The nanobody in this study covers a helix and a neighboring strand on its target, a response regulator from Bacteroidota. The helix offers mostly nonpolar and aromatic side chains, and an acidic residue sits just past the strand. All structures and binding effects here are model predictions, so experiments could tell a different story.

Target sequence: MMKQILLIDDDAIINYLHSHILRSKFPTIPIIVFENGLKALEYLNNNGTFSYLIFLDINMPIMSGWEFLEAVSTENTDLDLQIHLVTSSIDPADKLKAKQYPLVFSYLVKPLRVKDLTHLPHL

Starting nanobody: EVQLVESGGGLVQPGGSLRLSCAASGRTSSLGVMAWFRQAPGQEREFVAGIDLRGGSTLYADSVRGRFTNSRDNSKNTLYLQMNSLRAEDTAVYYCAADVLIVNGDGSYPGDYDYWGQGTLVTVSS

Computed backbone of the complex, before any changes:
């Protein structure tokens, strides 16, 4: 199955840095950047033919990472999604909330480091 | 095409200051991000500071936070890195980088527009 990486974060500098790290680890997998969750959701609704590796920020304008996560968990159940939350939040309540979503594979503190990628699937 | 040229490197004593410049030329209106990286001998290149050219927000590596400041003049074509309270571990070749990583909401990402300068050497030594 063809694979895509989605970076969903409203911070252009973070998207730049994460694109560099992810391209280094996954040089043949396309990276698609969305600066808000609503645009990413619209993309998935129209392009559901891939296996998606998603790096998702929580605190975003327009559609938060939680709102995005709820939408894909309830509305797009046929998609092959692996979601990694990447956030500046270290609040234990956010970590506990993330565990309620089976699609969430990890909770990472941004910015990503190379060591944060060691457990990702080969794509 | 975008070309990036760094300047302002040199020798400075610990605790001193330097100001690096990155002059961008060519099709610069499409740039969304500019950043500084550095590479010390025998080390991997590391991120130092970045700026979102649309809104001017900045991000700093933890090792330089509070000591280094990104800024630009009234022109969008020159990025500055003010480096204060310099330490021996700041010794490196400093690189300016830029990208057109401003995507519209349809998910397009140009990917291959990562531009780099040739670097400027900063040496912090007594």
């Amino acid at each position: 199955m063809m694979k895509q990486i989605l970076l969903i974060d409203d911070d252009a500098i973070i998207n730049y840095l994460h694109s560099h790290i992810l391209r280094s680890k996954f040089p043949t997998i396309p990276i698609i950047v969305f600066e808000n969750g609503l645009k990413a959701l619209e993309y998935l609704n129209n392009n559901g033919t891939f296996s998606y590796l998603i790096f998702l920020d929580i605190n975003m304008p327009i559609m938060s990472g939680w709102e995005f996560l709820e939408a894909v968990s309830t509305e797009n159940t046929d998609l092959d999604l692996q979601i990694h939350l990447v956030t500046s939040s270290i609040d234990p309540a956010d970590k506990l909330k993330a565990k309620q979503y089976p699609l969430v594979f990890s909770y990472l503190v941004k910015p990503l480091r190379v060591k944060d990628l060691t457990h990702l699937p080969h794509l | 095409e975008v070309q990036l040229v760094e300047s302002g490197g040199g020798l400075v004593q610990p605790g001193g200051s330097l100001r690096l410049s990155c002059a961008a030329s060519g099709r610069t209106s499409s740039l969304g991000v500019m950043a500084w990286f550095r590479q010390a001998p025998g080390q991997e290149r590391e991120f130092v500071a970045g700026i979102d050219l649309r809104g001017g927000s900045t991000l700093y590596a933890d090792s330089v936070r509070g000591r280094f400041t990104n800024s630009r003049d009234n022109s969008k074509n020159t990025l500055y890195l003010q480096m204060n309270s310099l330490r021996a571990e700041d010794t490196a070749v400093y690189y300016c980088a830029a990208d057109v990583l401003i995507v519209n909401g349809d998910g397009s990402y140009p990917g291959d527009y990562d531009y780099w300068g040739q670097g400027t050497l900063v040496t912090v030594s007594s």

Residues are numbered sequentially along each chain, with no antibody numbering scheme. At the start, the nanobody's framework residues F37 and F47 rest on the target helix, F37 against Y16 and F47 against I13 and L17. Its three binding loops, CDR1 to CDR3, supply the other contacts, including a salt bridge from R54 to the target's E35. Each design mutates the template, meaning the best nanobody so far, and is compared with it.

## Design 1: Larger side chains

What do V33I, L101W and P110F do together? The nanobody's V33, in CDR1, rests on the target's A12 and Y16. In CDR3, L101 lies against the target's N15 and Y16, while P110 has no consistent contact.

Result: Predicted affinity is much lower, and the model cannot place the nanobody reliably. All three side chains grow, so crowding is plausible, but this design cannot separate their effects.

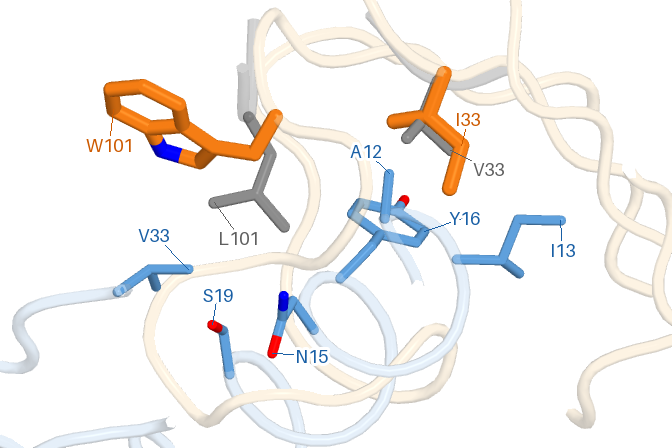
L101W and V33I overlaid on the template's pose near target A12, N15 and Y16, with old side chains gray, new ones orange and target residues blue. Here and below, any dashes link polar atoms that lie close in one sampled model; the text goes by what most predictions agree on, which may be fewer bonds.

## Design 2: Tyrosine at 106

How does D106Y affect binding? This CDR3 aspartate only grazes the target's F34 and Y43.

Result: Predicted binding is weaker. The nanobody adopts a different pose, in which Y106 hydrogen bonds to and packs against the target's H119. Swapping a small charged group for a ring may disfavor the original arrangement, and the new contact apparently does not compensate.

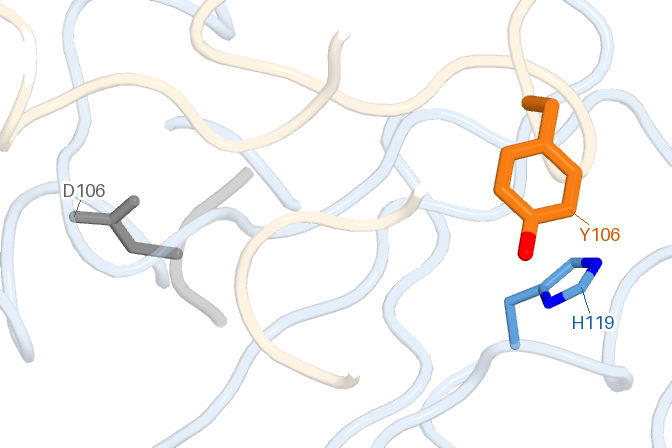
D106Y beside target H119, with the template overlaid on this design's pose.

## Design 3: Tryptophan at 101

What does L101W do alone? The leucine it replaces touches N15 and Y16 on the target helix.

Result: Predicted affinity decreases sharply, with no dependable pose. This mutation would be enough to explain the loss in design 1. A broad, rigid indole probably fits poorly where leucine meets the helix.

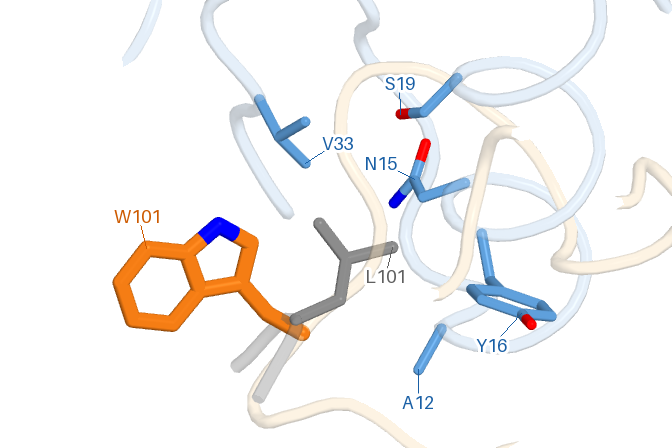
L101W overlaid on the template's pose near target A12, N15, Y16 and S19.

## Design 4: Modest changes of shape

What happens with V33L, L101I and G107S? The nanobody's V33 and L101 both touch the target's Y16, and G107 in CDR3 brushes the target strand at I32, V33 and F34.

Result: Predicted affinity is lower, and the binding arrangement is uncertain. Altered branching could disturb packing on the helix, or losing glycine could restrict the loop. No single mutation can be blamed.

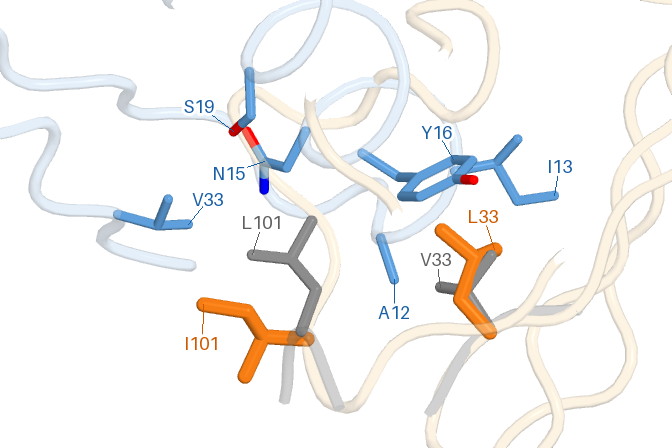
L101I and V33L overlaid on the template's pose near target A12, I13, N15 and Y16.

## Design 5: An amide at 114

How does the nanobody respond to D114N? This CDR3 aspartate hydrogen bonds to the target's H20.

Result: Predicted binding is far weaker, and no convincing pose emerges. Asparagine is nearly the same size, so the lost negative charge or the changed hydrogen bonding is the likely cause.

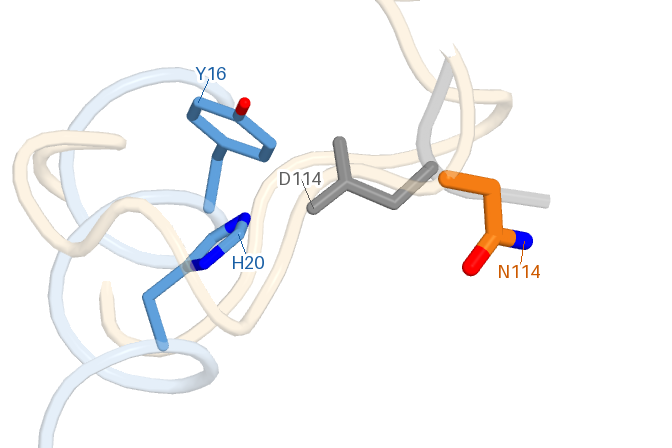
D114N overlaid on the template's pose near target Y16 and H20.

## Design 6: Two tyrosines and an isoleucine

What comes of combining L59I, L101Y and G107Y? In CDR2, L59 packs against the target's I13 and I14. L101 meets the target helix, and G107 skims the strand.

Result: Predicted affinity is about the same, and the template stays. The pose changes, however. Y101 hydrogen bonds to the backbone of the target's K95 and lies against A98, K99, F105, S106 and Y107, while the nanobody's I59 and Y107 touch target H119. These contacts belong to another surface, so they give no evidence that a ring at 101 suits the original site.

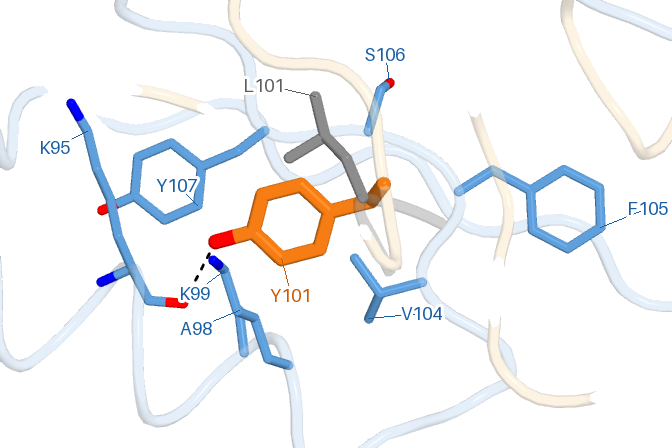
L101Y among target K95, A98, K99, F105 and Y107, with the template overlaid on this design's pose.

## Design 7: Phenylalanine at 110

What is the effect of P110F alone? This CDR3 proline makes no lasting contact with the target.

Result: Predicted affinity decreases, and the model is unsure where the nanobody sits. Contacts do not explain this, though proline restricts the backbone and may help shape the loop.

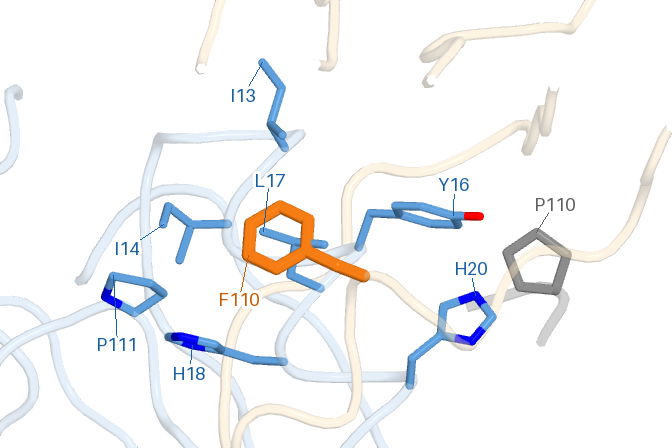
P110F overlaid on the template's pose near target I13, Y16, L17 and H20.

## Design 8: Leucine at 108

How does S108L fare? The serine, also in CDR3, has no regular partner on the target.

Result: Predicted affinity is much lower, with no trustworthy placement. There is no lost contact to point to, but the loop may need a small or polar residue here.

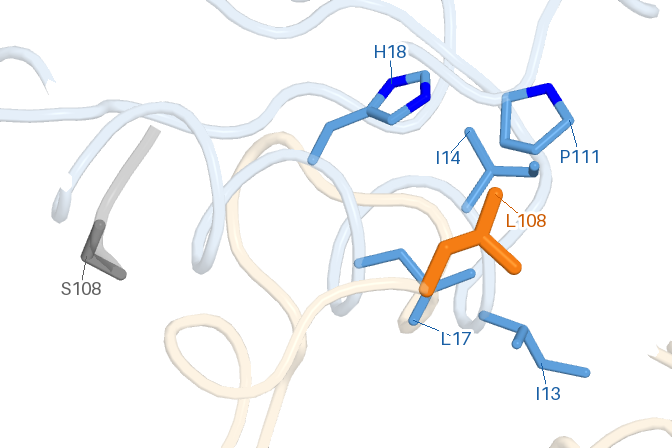
S108L overlaid on the template's pose near target I13, I14, L17 and H18.

## Design 9: Positions 33, 99 and 103

What follows from V33I, D99H and V103P? The nanobody's V33 touches the target's A12 and Y16. In CDR3, D99 lies against target Y16, and V103 against the target's own V33.

Result: Predicted affinity increases greatly, and this becomes the template, with all three mutations. I33 adds a contact with target I13, H99 stays on Y16, and P103 has no stable contact. Elsewhere, the nanobody's F37 gains target H20, D52 gains I13 and S108 gains F34, while D114 loses its hydrogen bond to H20.

Histidine may be a better neighbor for a tyrosine ring than a carboxylate is, and proline may steady CDR3. The individual contributions are unresolved.

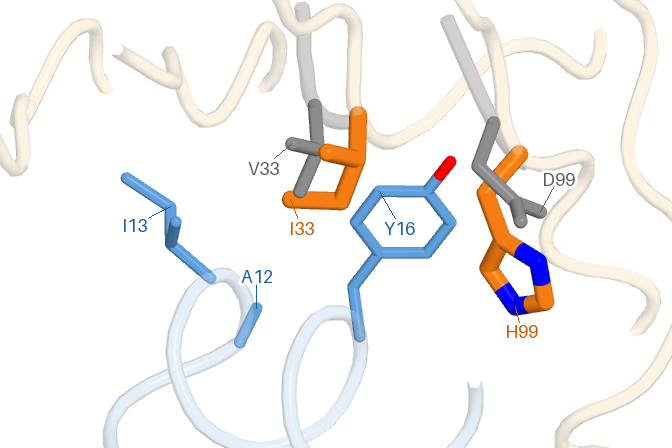
V33I and D99H beside target A12, I13 and Y16.

## Design 10: Position 106 revisited

What does D106Y do in this template? The aspartate now sits lightly against the target's F34, K39 and Y43.

Result: Predicted binding is much weaker, and the pose is unresolved. Tyrosine has now lowered predicted affinity in two backgrounds. Its bulk may disturb the loop, or the negative charge may be useful near the target's K39.

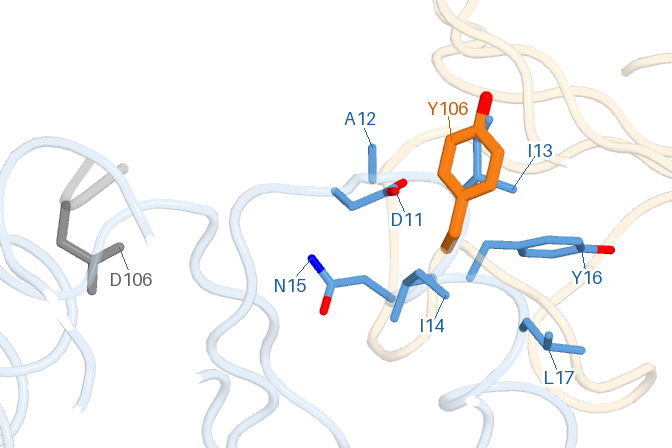
D106Y overlaid on the template's pose, with target D11 through L17 drawn.

## Design 11: Valine at 33

What happens when I33V restores the original CDR1 residue? The isoleucine contacts the target's A12, I13 and Y16.

Result: Predicted affinity is far higher, making this the template, with H99 and P103 retained. The valine keeps target A12 and I13 but leaves Y16. In CDR3, A97 now meets that tyrosine, and D112 gains a backbone hydrogen bond to target R23.

One carbon fewer may let the helix settle more snugly. The result also implies that the gain in design 9 comes from D99H, V103P or both.

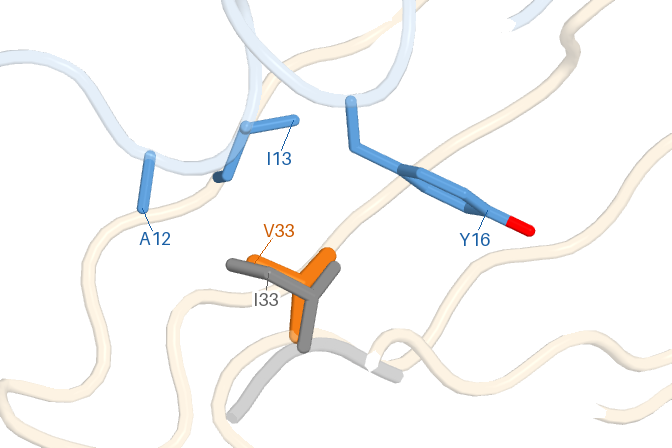
I33V beside target A12, I13 and Y16.

## Design 12: Three aspartates

How do D52E, D112R and D114Q affect the interface? D52 in CDR2 touches the target's I13, and D112 packs and hydrogen bonds with target R23. In this template, D114 forms a salt bridge with R23 and both packs against and hydrogen bonds to target Y16.

Result: Predicted affinity decreases steeply, leaving no reliable pose. Removing two negative charges and adding a positive one beside an arginine is a likely cause, consistent with D114N. The longer side chain at 52 could also contribute.

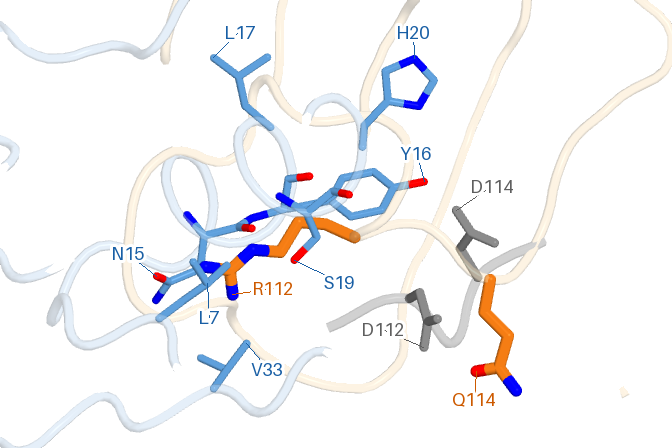
D114Q and D112R overlaid on the template's pose near target Y16, S19 and H20.

## Design 13: The strand-facing stretch

What do D106N, S108R and Y109W do to CDR3? D106 makes only glancing contacts, and S108 rests on the target's F34. Y109 pairs backbone to backbone with target V33, packs against V33 and E35, and hydrogen bonds to E35.

Result: Predicted binding is far weaker, and the model settles on no clear arrangement. Two larger side chains could upset the pairing with the strand, and tryptophan lacks tyrosine's hydroxyl. The lost charge at 106 may matter too.

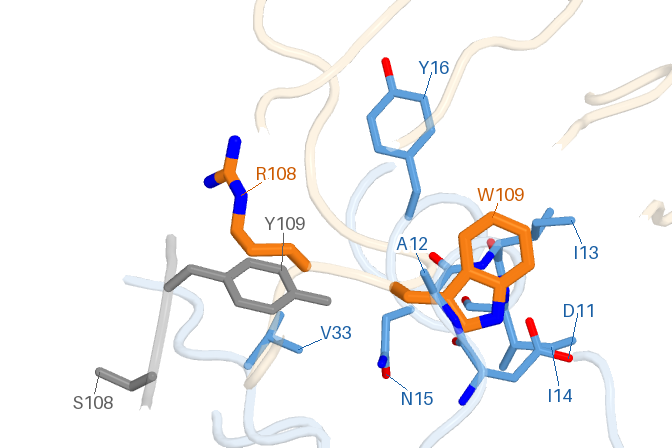
Y109W and S108R overlaid on the template's pose, with target A12, I13, Y16 and V33 drawn.

## Design 14: CDR1 and CDR2

What is the effect of A35R, I51Q and R54W? A35 in CDR1 sits against the target's Y16. In CDR2, I51 just reaches target I13, and R54 forms the salt bridge with E35.

Result: Predicted affinity is much lower, and the pose is in doubt. Tryptophan cannot make that salt bridge, arginine may crowd Y16, and glutamine makes a nonpolar position polar. Any of these could be responsible.

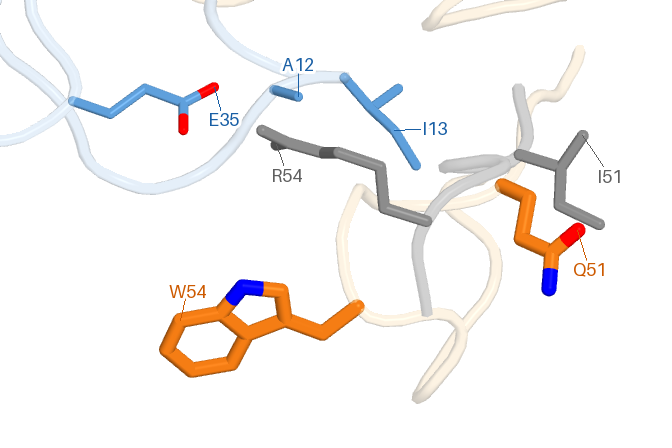
R54W and I51Q overlaid on the template's pose near target A12, I13 and E35.

## Design 15: Positions 33, 58 and 109

How do V33K, T58V and Y109F fare together? The nanobody's V33 packs against target A12 and I13, T58 in CDR2 grazes I13, and Y109 holds target V33 and E35.

Result: Predicted affinity decreases greatly, with no credible placement. Lysine brings a charge to a nonpolar patch, while phenylalanine has no hydroxyl to offer E35. Both are plausible costs, though none of the three mutations is tested alone.

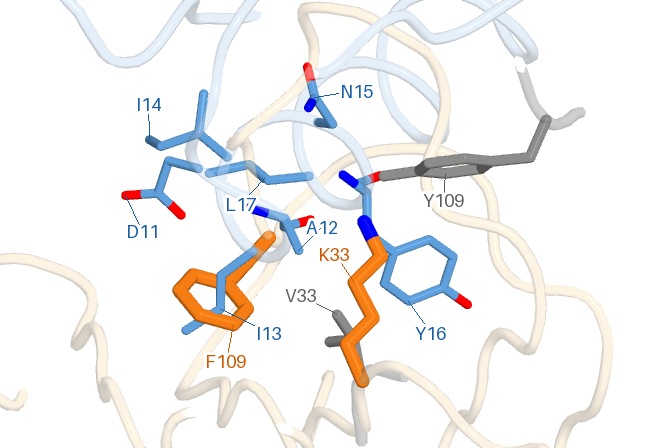
Y109F and V33K overlaid on the template's pose, with target A12, I13 and Y16 drawn.

## Design 16: Position 108 revisited

What does S108L do now that the serine touches the target's F34?

Result: Predicted binding is again much weaker, and the pose is uncertain. Leucine might seem a natural partner for phenylalanine, but it hurts whether or not the serine starts with that contact. This suggests a constraint from the loop's own shape.

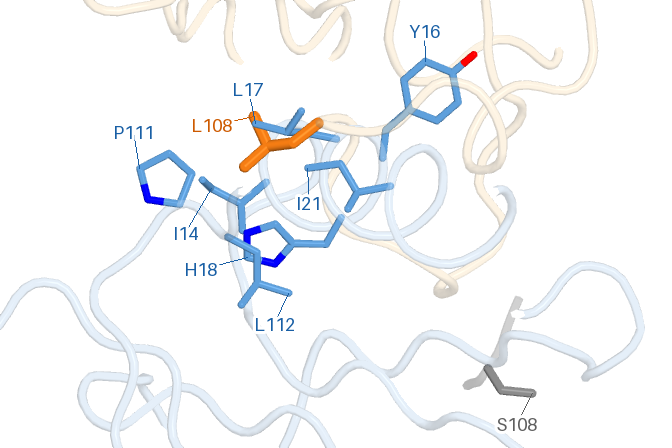
S108L overlaid on the template's pose, with target I14, L17, H18 and I21 drawn.

## Design 17: Histidine at 109

What happens with Y109H alone? The tyrosine pairs its backbone with the target's V33, packs against V33 and E35, and hydrogen bonds to E35.

Result: Predicted affinity is far lower, and no well-defined complex appears. Histidine, like tryptophan and phenylalanine before it, keeps a ring but lacks the phenolic hydroxyl. Tyrosine's reach and hydrogen bonding probably matter together.

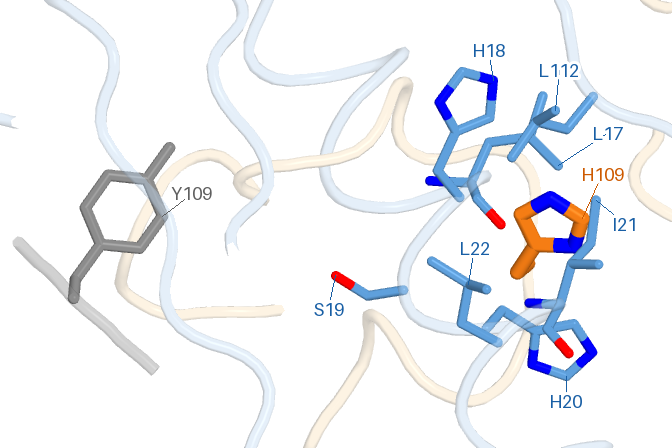
Y109H overlaid on the template's pose, with target L17 through L22 drawn.

## What this target wants

The best nanobody is design 11, which differs from the start only by D99H and V103P. Its predicted binding is far stronger, and its interface is modelled with confidence.

Final nanobody: EVQLVESGGGLVQPGGSLRLSCAASGRTSSLGVMAWFRQAPGQEREFVAGIDLRGGSTLYADSVRGRFTNSRDNSKNTLYLQMNSLRAEDTAVYYCAAHVLIPNGDGSYPGDYDYWGQGTLVTVSS

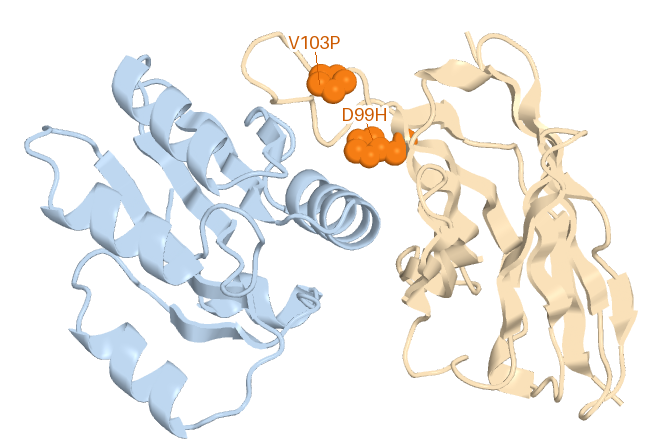
The final complex, with the target pale blue, the nanobody pale orange and the side chains that differ from the start as orange spheres.

Along the target helix, the predictions favor close, largely nonpolar packing. The nanobody's V33, F47 and L59 surround target I13, with valine clearly preferred to isoleucine at 33. The small A35 and A97 join F37 and H99 around target Y16, while F37 and W116 cover H20. H99 and P103 are supported as a pair, and several of the other packing residues are never varied.

Polar contacts complete the modelled interface. The predictions favor aspartate at 114, facing target Y16 and R23, and tyrosine at 109, reaching target E35. The nanobody's R54 and D112 also engage E35 and R23 respectively, though they are changed only in combinations. The backbones of Y109 and G111 pair with the target strand at V33 and I31.

The predictions argue against neutralizing D114, replacing Y109 or adding bulk to CDR3 at 101, 106, 108 or 110. Even loop residues that hardly touch the target can matter to predicted binding, probably because they position the ones that do.